# Substitutions in a minibinder against a FliG C-terminal domain-containing protein

The target is the flagellar motor switch protein FliG C-terminal domain-containing protein from Nostocales.

Target sequence: MVDSELLIGLSLDELGALAESALSPKNQKALDDLLIKNSANLLSNEETETLDTILAQVDQINIIKTRARYTLNIFQNKQQIA

Starting binder: MKLKEAIKALAEFLDEKAKGSDDIEPKDRKVDRLEVLEAKDKILDILADADDDTDVDDLEDKAAKIIKDPPPYVAFRLAKFLKKLVKALEQ

Backbone model:
Amino acid sequence: MVDSELLIGLSLDELGALAESALSPKNQKALDDLLIKNSANLLSNEETETLDTILAQVDQINIIKTRARYTLNIFQNKQQIA
Amino acid sequence: MKLKEAIKALAEFLDEKAKGSDDIEPKDRKVDRLEVLEAKDKILDILADADDDTDVDDLEDKAAKIIKDPPPYVAFRLAKFLKKLVKALEQ
Repeated sequence: MVDSELLIGLSLDELGALAESALSPKNQKALDDLLIKNSANLLSNEETETLDTILAQVDQINIIKTRARYTLNIFQNKQQIA
Repeated sequence: MKLKEAIKALAEFLDEKAKGSDDIEPKDRKVDRLEVLEAKDKILDILADADDDTDVDDLEDKAAKIIKDPPPYVAFRLAKFLKKLVKALEQ
């Protein structure tokens, strides 16, 4: 397949593990705290940079999760028909 | 439809929604990052449920329900995220 959207070569177990990827507990807490400050308009410039850095990390994790979930969906839903 | 094509279609749809309001530049609005993060989660759930049988119109209909009367800043940030996702899939 020319497209790389599917995570070819991984077992269903590995795909499941990737589909449950998450921020570390430390970064999740920092994210939650900074989001509260963001909504209250209380972020310093440094805190804004930190929040945006963590959100970029969330984006990278979400890309991995999306590819894993989509691959699982294709294998489990389509392969049943055949 | 392939995942990359679905993401690109949603990015174009959201880009159009971002331009639908001539009120204030989306980048100049105070950004509620929680609202954007929550919208990203919902878009990702839509993409995760997609398969080869999923139609572009179905994806756009679901996306429209997430943003509802699209706040341009949300649509703008989502479109930028989806474009990054497409580039990541092309590695």

All structures and outcomes described here are computed predictions, plausible but untested by experiment.

## Trial 1: K2->S, K4->L and L44->A

The predicted affinity conferred by K2->S, K4->L and L44->A trails that of the starting binder, which remains the working design. Binder position 4 loses its backbone hydrogen bond to target E5, and position 2 loses a faint contact. A44 still meets target N62, but alanine offers less surface than leucine. Either loss may outweigh the contacts gained elsewhere in binder helix 2.

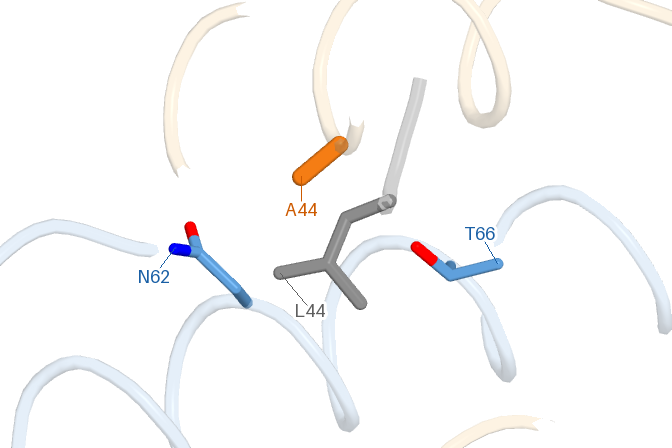
L44->A beside target N62 and T66, with the old side chain gray, the new one orange and the target residues blue. Throughout, dashed lines are the polar contacts of just the one model drawn; the text goes by what most predictions agree on, which may be fewer bonds.

## Trial 2: L34->F, L47->V and E90->K

Versus the working design, the variant with L34->F, L47->V and E90->K is predicted to be a much weaker binder. Binder L34 normally rests against target L35, while the other two positions make no lasting contact. A phenyl ring may be too bulky there, but the variant cannot be placed reliably on the target, so the cause is uncertain.

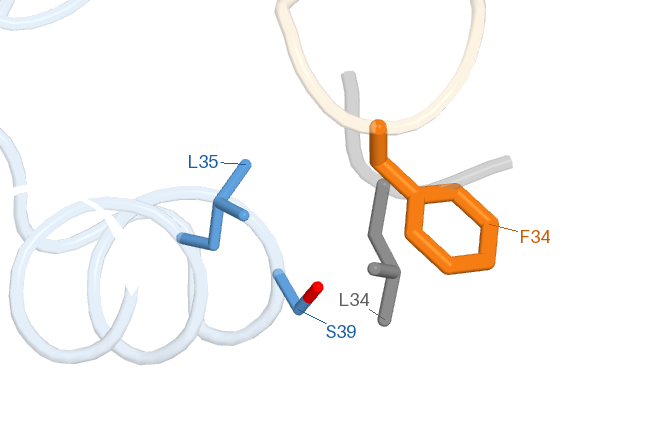
L34->F near target L35 and S39, with the variant overlaid on the working design's pose.

## Trial 3: L37->F, D41->S and L85->K

With L37->F, D41->S and L85->K, modelled recognition of the target is poorer. Binder F37 keeps target L55 and also reaches target L31 and V58, but binder R33 loses its hold on L55. Position 41 stays unengaged. K85 still lies against target I63, where a charged side chain plausibly fits less well than leucine. Extra contacts at one position need not improve the whole interface.

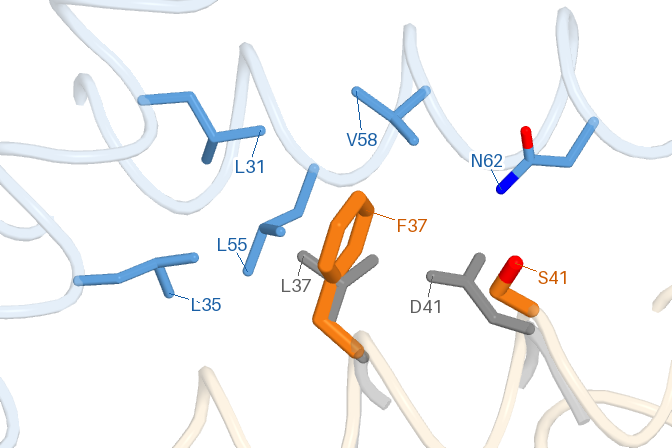
L37->F and D41->S with target L31, L35, L55, V58 and N62.

## Trial 4: D32->E, L34->I and F81->Y

Computed affinity after D32->E, L34->I and F81->Y stands far below that of the working design. Beforehand, binder L34 contacts target L35, F81 lies against target D59, and D32 only grazes the surface. The added hydroxyl or isoleucine's branching may disturb this fit, though no dependable arrangement of the complex emerges to show how.

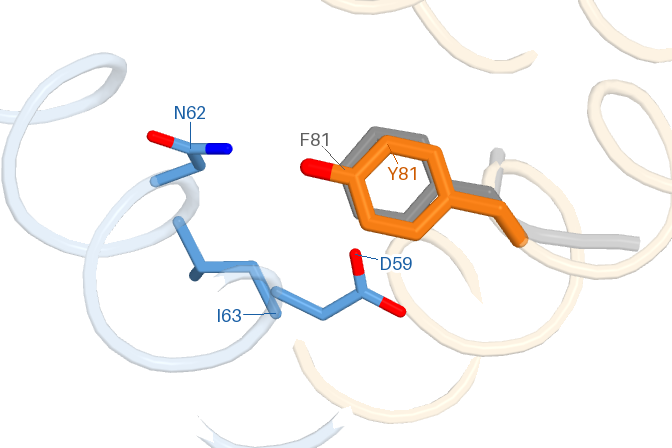
F81->Y near target D59, N62 and I63, with the variant overlaid on the working design's pose.

## Trial 5: R33->K, D41->E and L44->D

The affinity expected from R33->K, D41->E and L44->D trails that of the working design. Binder R33 lies across target N38, L51 and L55 and forms a salt bridge with target D52. Lysine keeps the charge but lacks arginine's broad guanidinium group, while D44 puts a charge where leucine met target N62. Both could hurt, but the variant's placement is too uncertain to tell.

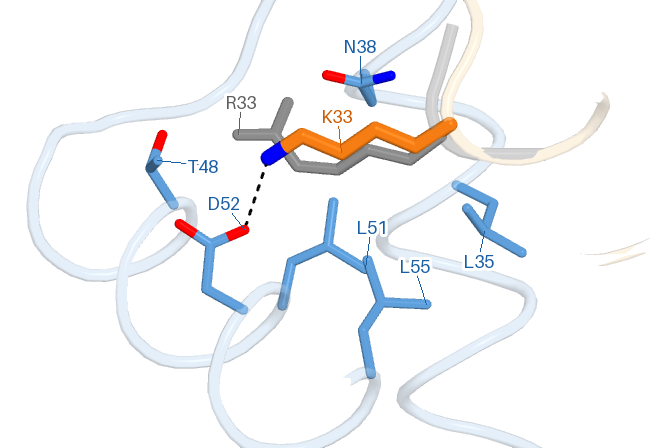
R33->K among target L35, N38, T48, L51, D52 and L55.

## Trial 6: K4->R and A50->S

Versus the working design, the variant with K4->R and A50->S is predicted to bind about equally well. Binder R4 keeps the backbone hydrogen bond to target E5 and adds packing and a salt bridge there. S50 gains a backbone hydrogen bond to target N73. These polar contacts may do little more than replace interactions with water. Neither substitution is kept.

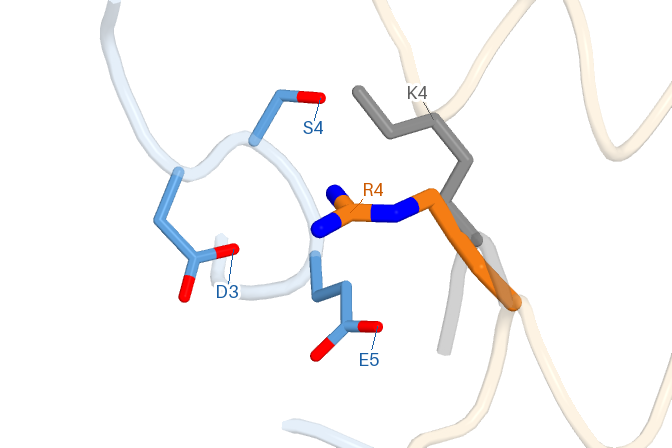
K4->R beside target D3, S4 and E5.

## Trial 7: L3->Y, L34->E and D53->V

In the variant with L3->Y, L34->E and D53->V, predicted recognition of the target is poorer. Binder L3 ordinarily sits against target Y70 and L34 against target L35, while D53 has no regular partner. Glutamate seems a poor match for a leucine surface, and tyrosine may crowd position 3, but the new contacts cannot be established.

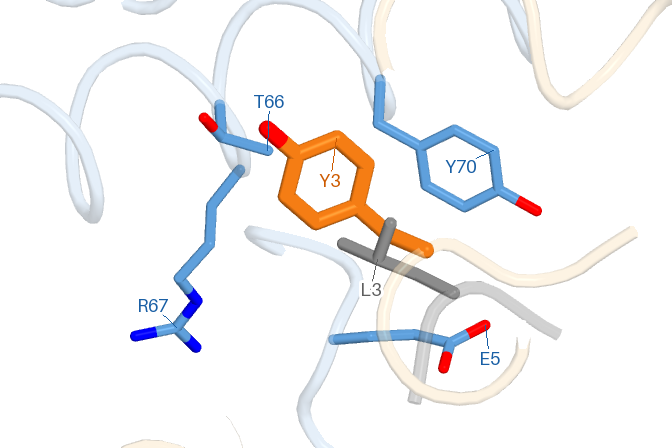
L3->Y near target E5, T66, R67 and Y70, with the variant overlaid on the working design's pose.

## Trial 8: D41->E, A48->V and D52->E

Modelled affinity after the binder substitutions D41->E, A48->V and D52->E stands above that of the working design. Where A48 only skims the target, V48 nestles against target T66 and R69 and makes a backbone hydrogen bond to target N73. Binder L3 also gains a backbone hydrogen bond to target Y70. Since E41 and E52 hardly reach the target, valine's added nonpolar bulk is a plausible explanation, though it is not tested alone. All three substitutions enter the working design.

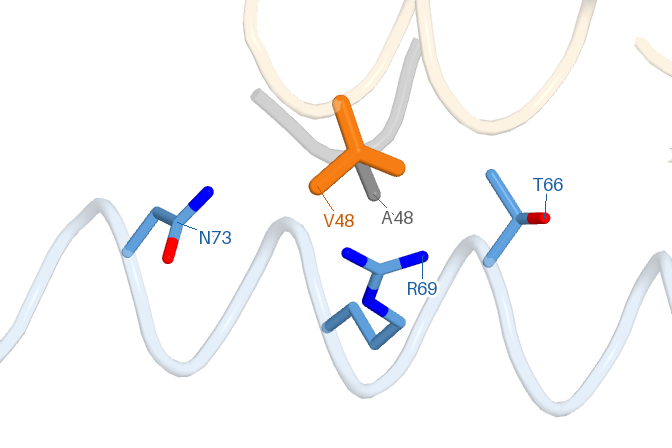
A48->V beside target T66, R69 and N73.

## Trial 9: R33->E, V48->Q and D51->Y

The predicted affinity conferred by R33->E, V48->Q and D51->Y falls far behind that of the working design. Binder E33 retains only target L55, and the salt bridge to target D52 disappears, as expected when the charge is reversed. Q48 hydrogen-bonds to target R69 but gives up target T66 and N73, and binder D45 loses its salt bridge to R69. New packing by Y51 against target Y70 and N73 evidently does not compensate.

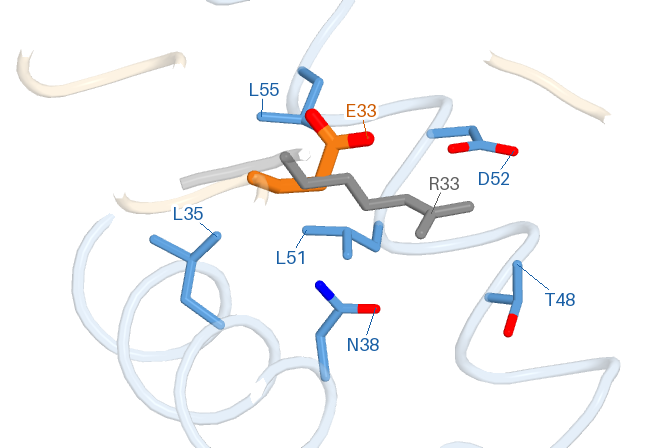
R33->E among target L35, N38, T48, L51, D52 and L55.

## Trial 10: K2->M, K40->R and D45->V

Versus the working design, the variant with K2->M, K40->R and D45->V is expected to bind far more weakly. Binder K2 is peripheral, but K40 pairs with target D59 and D45 with target R69. Valine cannot form a salt bridge, and arginine preserves K40's charge with a different shape. No trustworthy model of this complex is available to separate their effects.

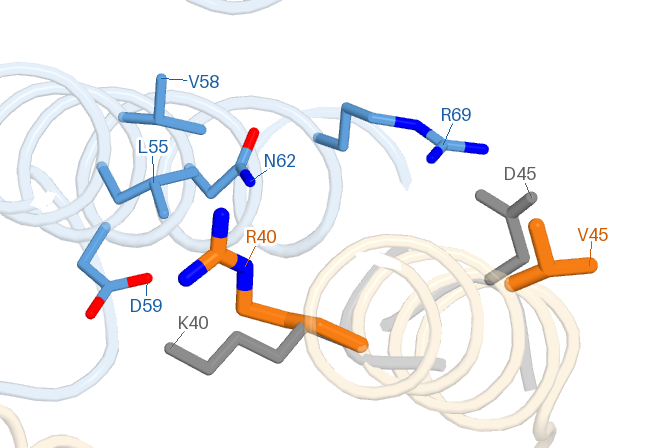
K40->R and D45->V near target L55, V58, D59, N62 and R69, with the variant overlaid on the working design's pose.

## Trial 11: K2->S, L85->F and A88->E

With K2->S, L85->F and A88->E, computed recognition of the target is better. In binder helix 4, L85 contacts only target I63, whereas F85 spreads across target I63, T66 and R67. E88 adds a hydrogen bond to target Q60, and S2 remains marginal. The broad ring and the new polar contact may both contribute. All three substitutions are carried forward.

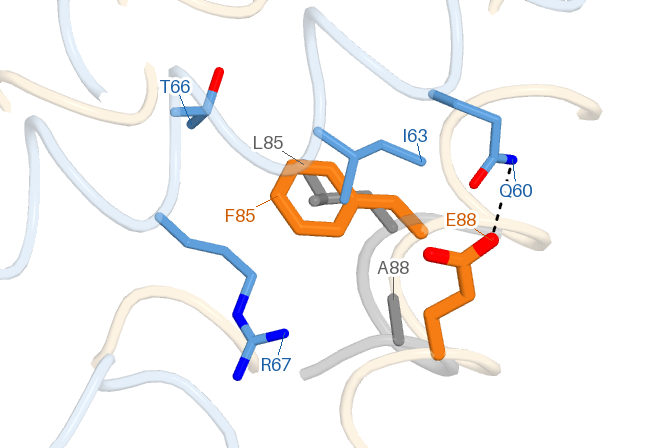
L85->F and A88->E with target Q60, I63, T66 and R67.

## Trial 12: L34->I, D45->W and V48->Q

Predicted affinity after L34->I, D45->W and V48->Q stands below that of the working design. Binder I34 still meets target L35, and Q48 keeps valine's partners while adding a hydrogen bond to target T66. W45, however, forfeits the salt bridge to target R69 and finds no replacement. That loss is a likely contributor, although contacts also come and go elsewhere.

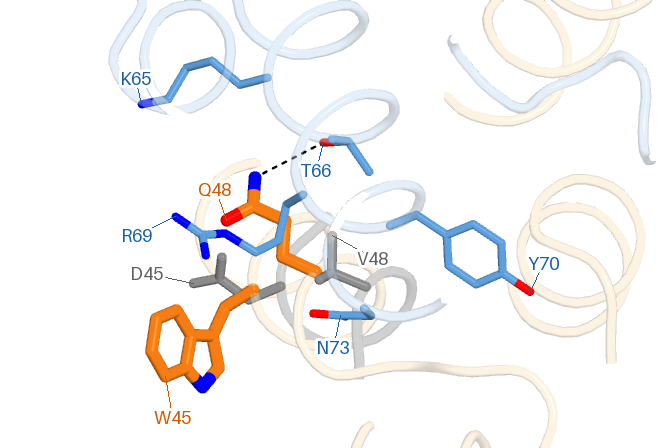
V48->Q and D45->W with target K65, T66, R69, Y70 and N73.

## Trial 13: M1->S and D49->G

The modelled affinity conferred by M1->S and D49->G exceeds that of the working design. Binder M1 has no stable partner, but S1 touches and hydrogen-bonds to target E5. Neighbouring S2 gains hydrogen bonds to target E5 and Y70, while G49 gives up only a glancing contact with target N73. A small polar residue may help the binder's N-terminus settle, though glycine could also play a part. Both join the working design.

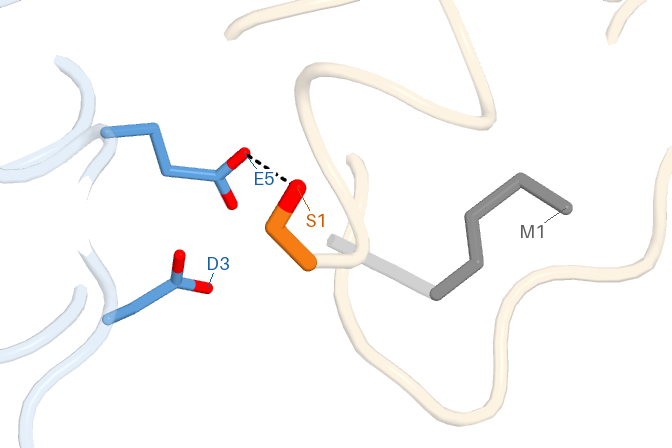
M1->S beside target D3 and E5, with the previous binder overlaid on the new pose.

## Trial 14: R33->Q, F81->R and L89->E

Versus the working design, the variant with R33->Q, F81->R and L89->E is predicted to be much the weaker binder. Binder Q33 lacks the charge that pairs with target D52. R81 replaces a ring lying against target D59 and I63, and E89 introduces an acid where leucine met target E5 and R67. Each is potentially disruptive, but how this variant would sit remains unresolved.

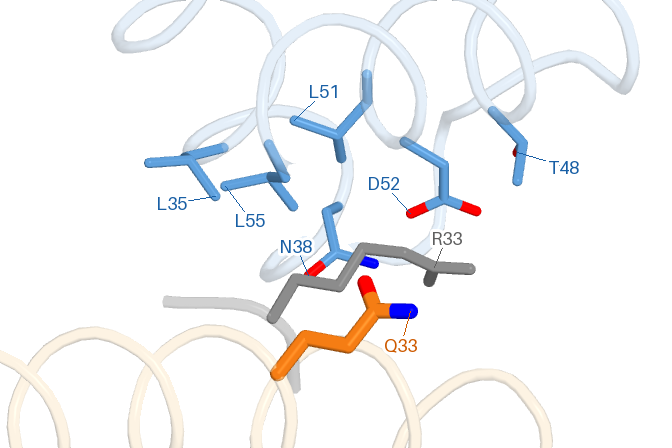
R33->Q near target N38, L51, D52 and L55, with the variant overlaid on the working design's pose.

## Trial 15: G20->E and V48->G

In the variant with G20->E and V48->G, recognition of the target is expected to be poorer. Binder position 20 has no steady partner in either form. G48 preserves the backbone hydrogen bond to target N73 but has no side chain to cover target T66 and R69. The binder's N-terminus also loses contacts with target E5 and Y70. These losses appear to outweigh gains at binder K30 and A50.

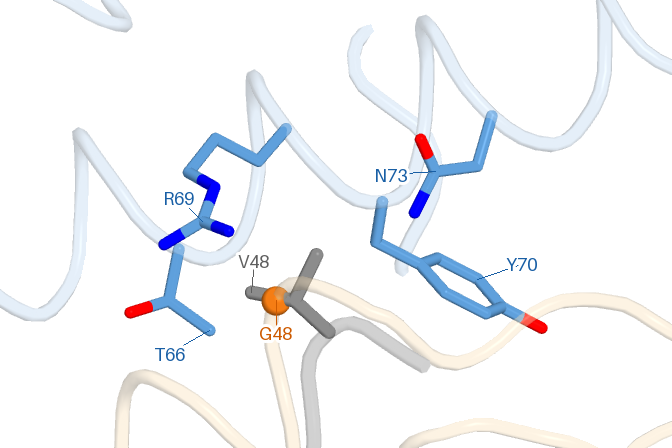
V48->G beside target T66, R69, Y70 and N73.

## Trial 16: V31->I, L37->A and V48->G

Computed affinity after V31->I, L37->A and V48->G stands far below that of the working design. Binder G48 again loses valine's packing. In addition, A37 no longer reaches target L55, and I31 loses the backbone hydrogen bond to target N38. Loosening both ends of binder helix 2 may explain why the drop is larger than in trial 15.

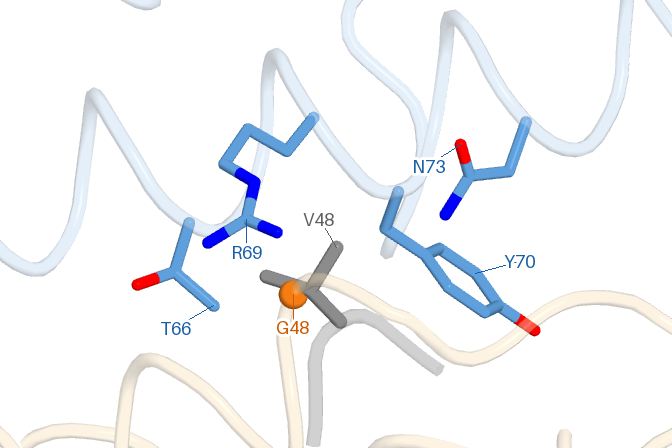
V48->G in this variant, with target T66, R69, Y70 and N73.

## The final design

The working design from trial 13 is the best overall, with predicted binding far better than the start and a confidently modelled interface. It carries M1->S, K2->S, D41->E, A48->V, D49->G, D52->E, L85->F and A88->E.

Final sequence: SSLKEAIKALAEFLDEKAKGSDDIEPKDRKVDRLEVLEAKEKILDILVGADEDTDVDDLEDKAAKIIKDPPPYVAFRLAKFLKKFVKELEQ

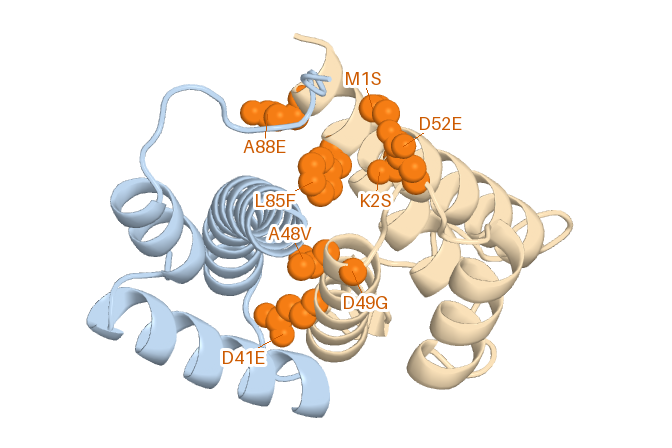
The final complex, with the target pale blue, the binder pale orange and side chains that differ from the start as orange spheres.

## What this target wants from a binder

Along binder helix 2, the predictions favor nonpolar packing interspersed with complementary charges. Binder L34, L37 and L44 meet target L35, L55 and N62 respectively, and the compact V48 covers target T66 and R69. Binder R33, K40 and D45 pair with target D52, D59 and R69.

In helix 4, they favor large hydrophobic side chains: F81 and F85 around target I63, and L89 against target E5 and R67. Binder E88 ends up against I63 too, so its earlier hydrogen bond may be dispensable. At the N-terminus, small polar S1 and S2, together with L3, engage target E5 and Y70.

Because the substitutions come in groups, these preferences remain inferences. The predictions argue against replacing binder R33, removing the acid at position 45, trimming positions 37, 44 or 48, or putting charges on the nonpolar positions 34, 44, 81, 85 and 89.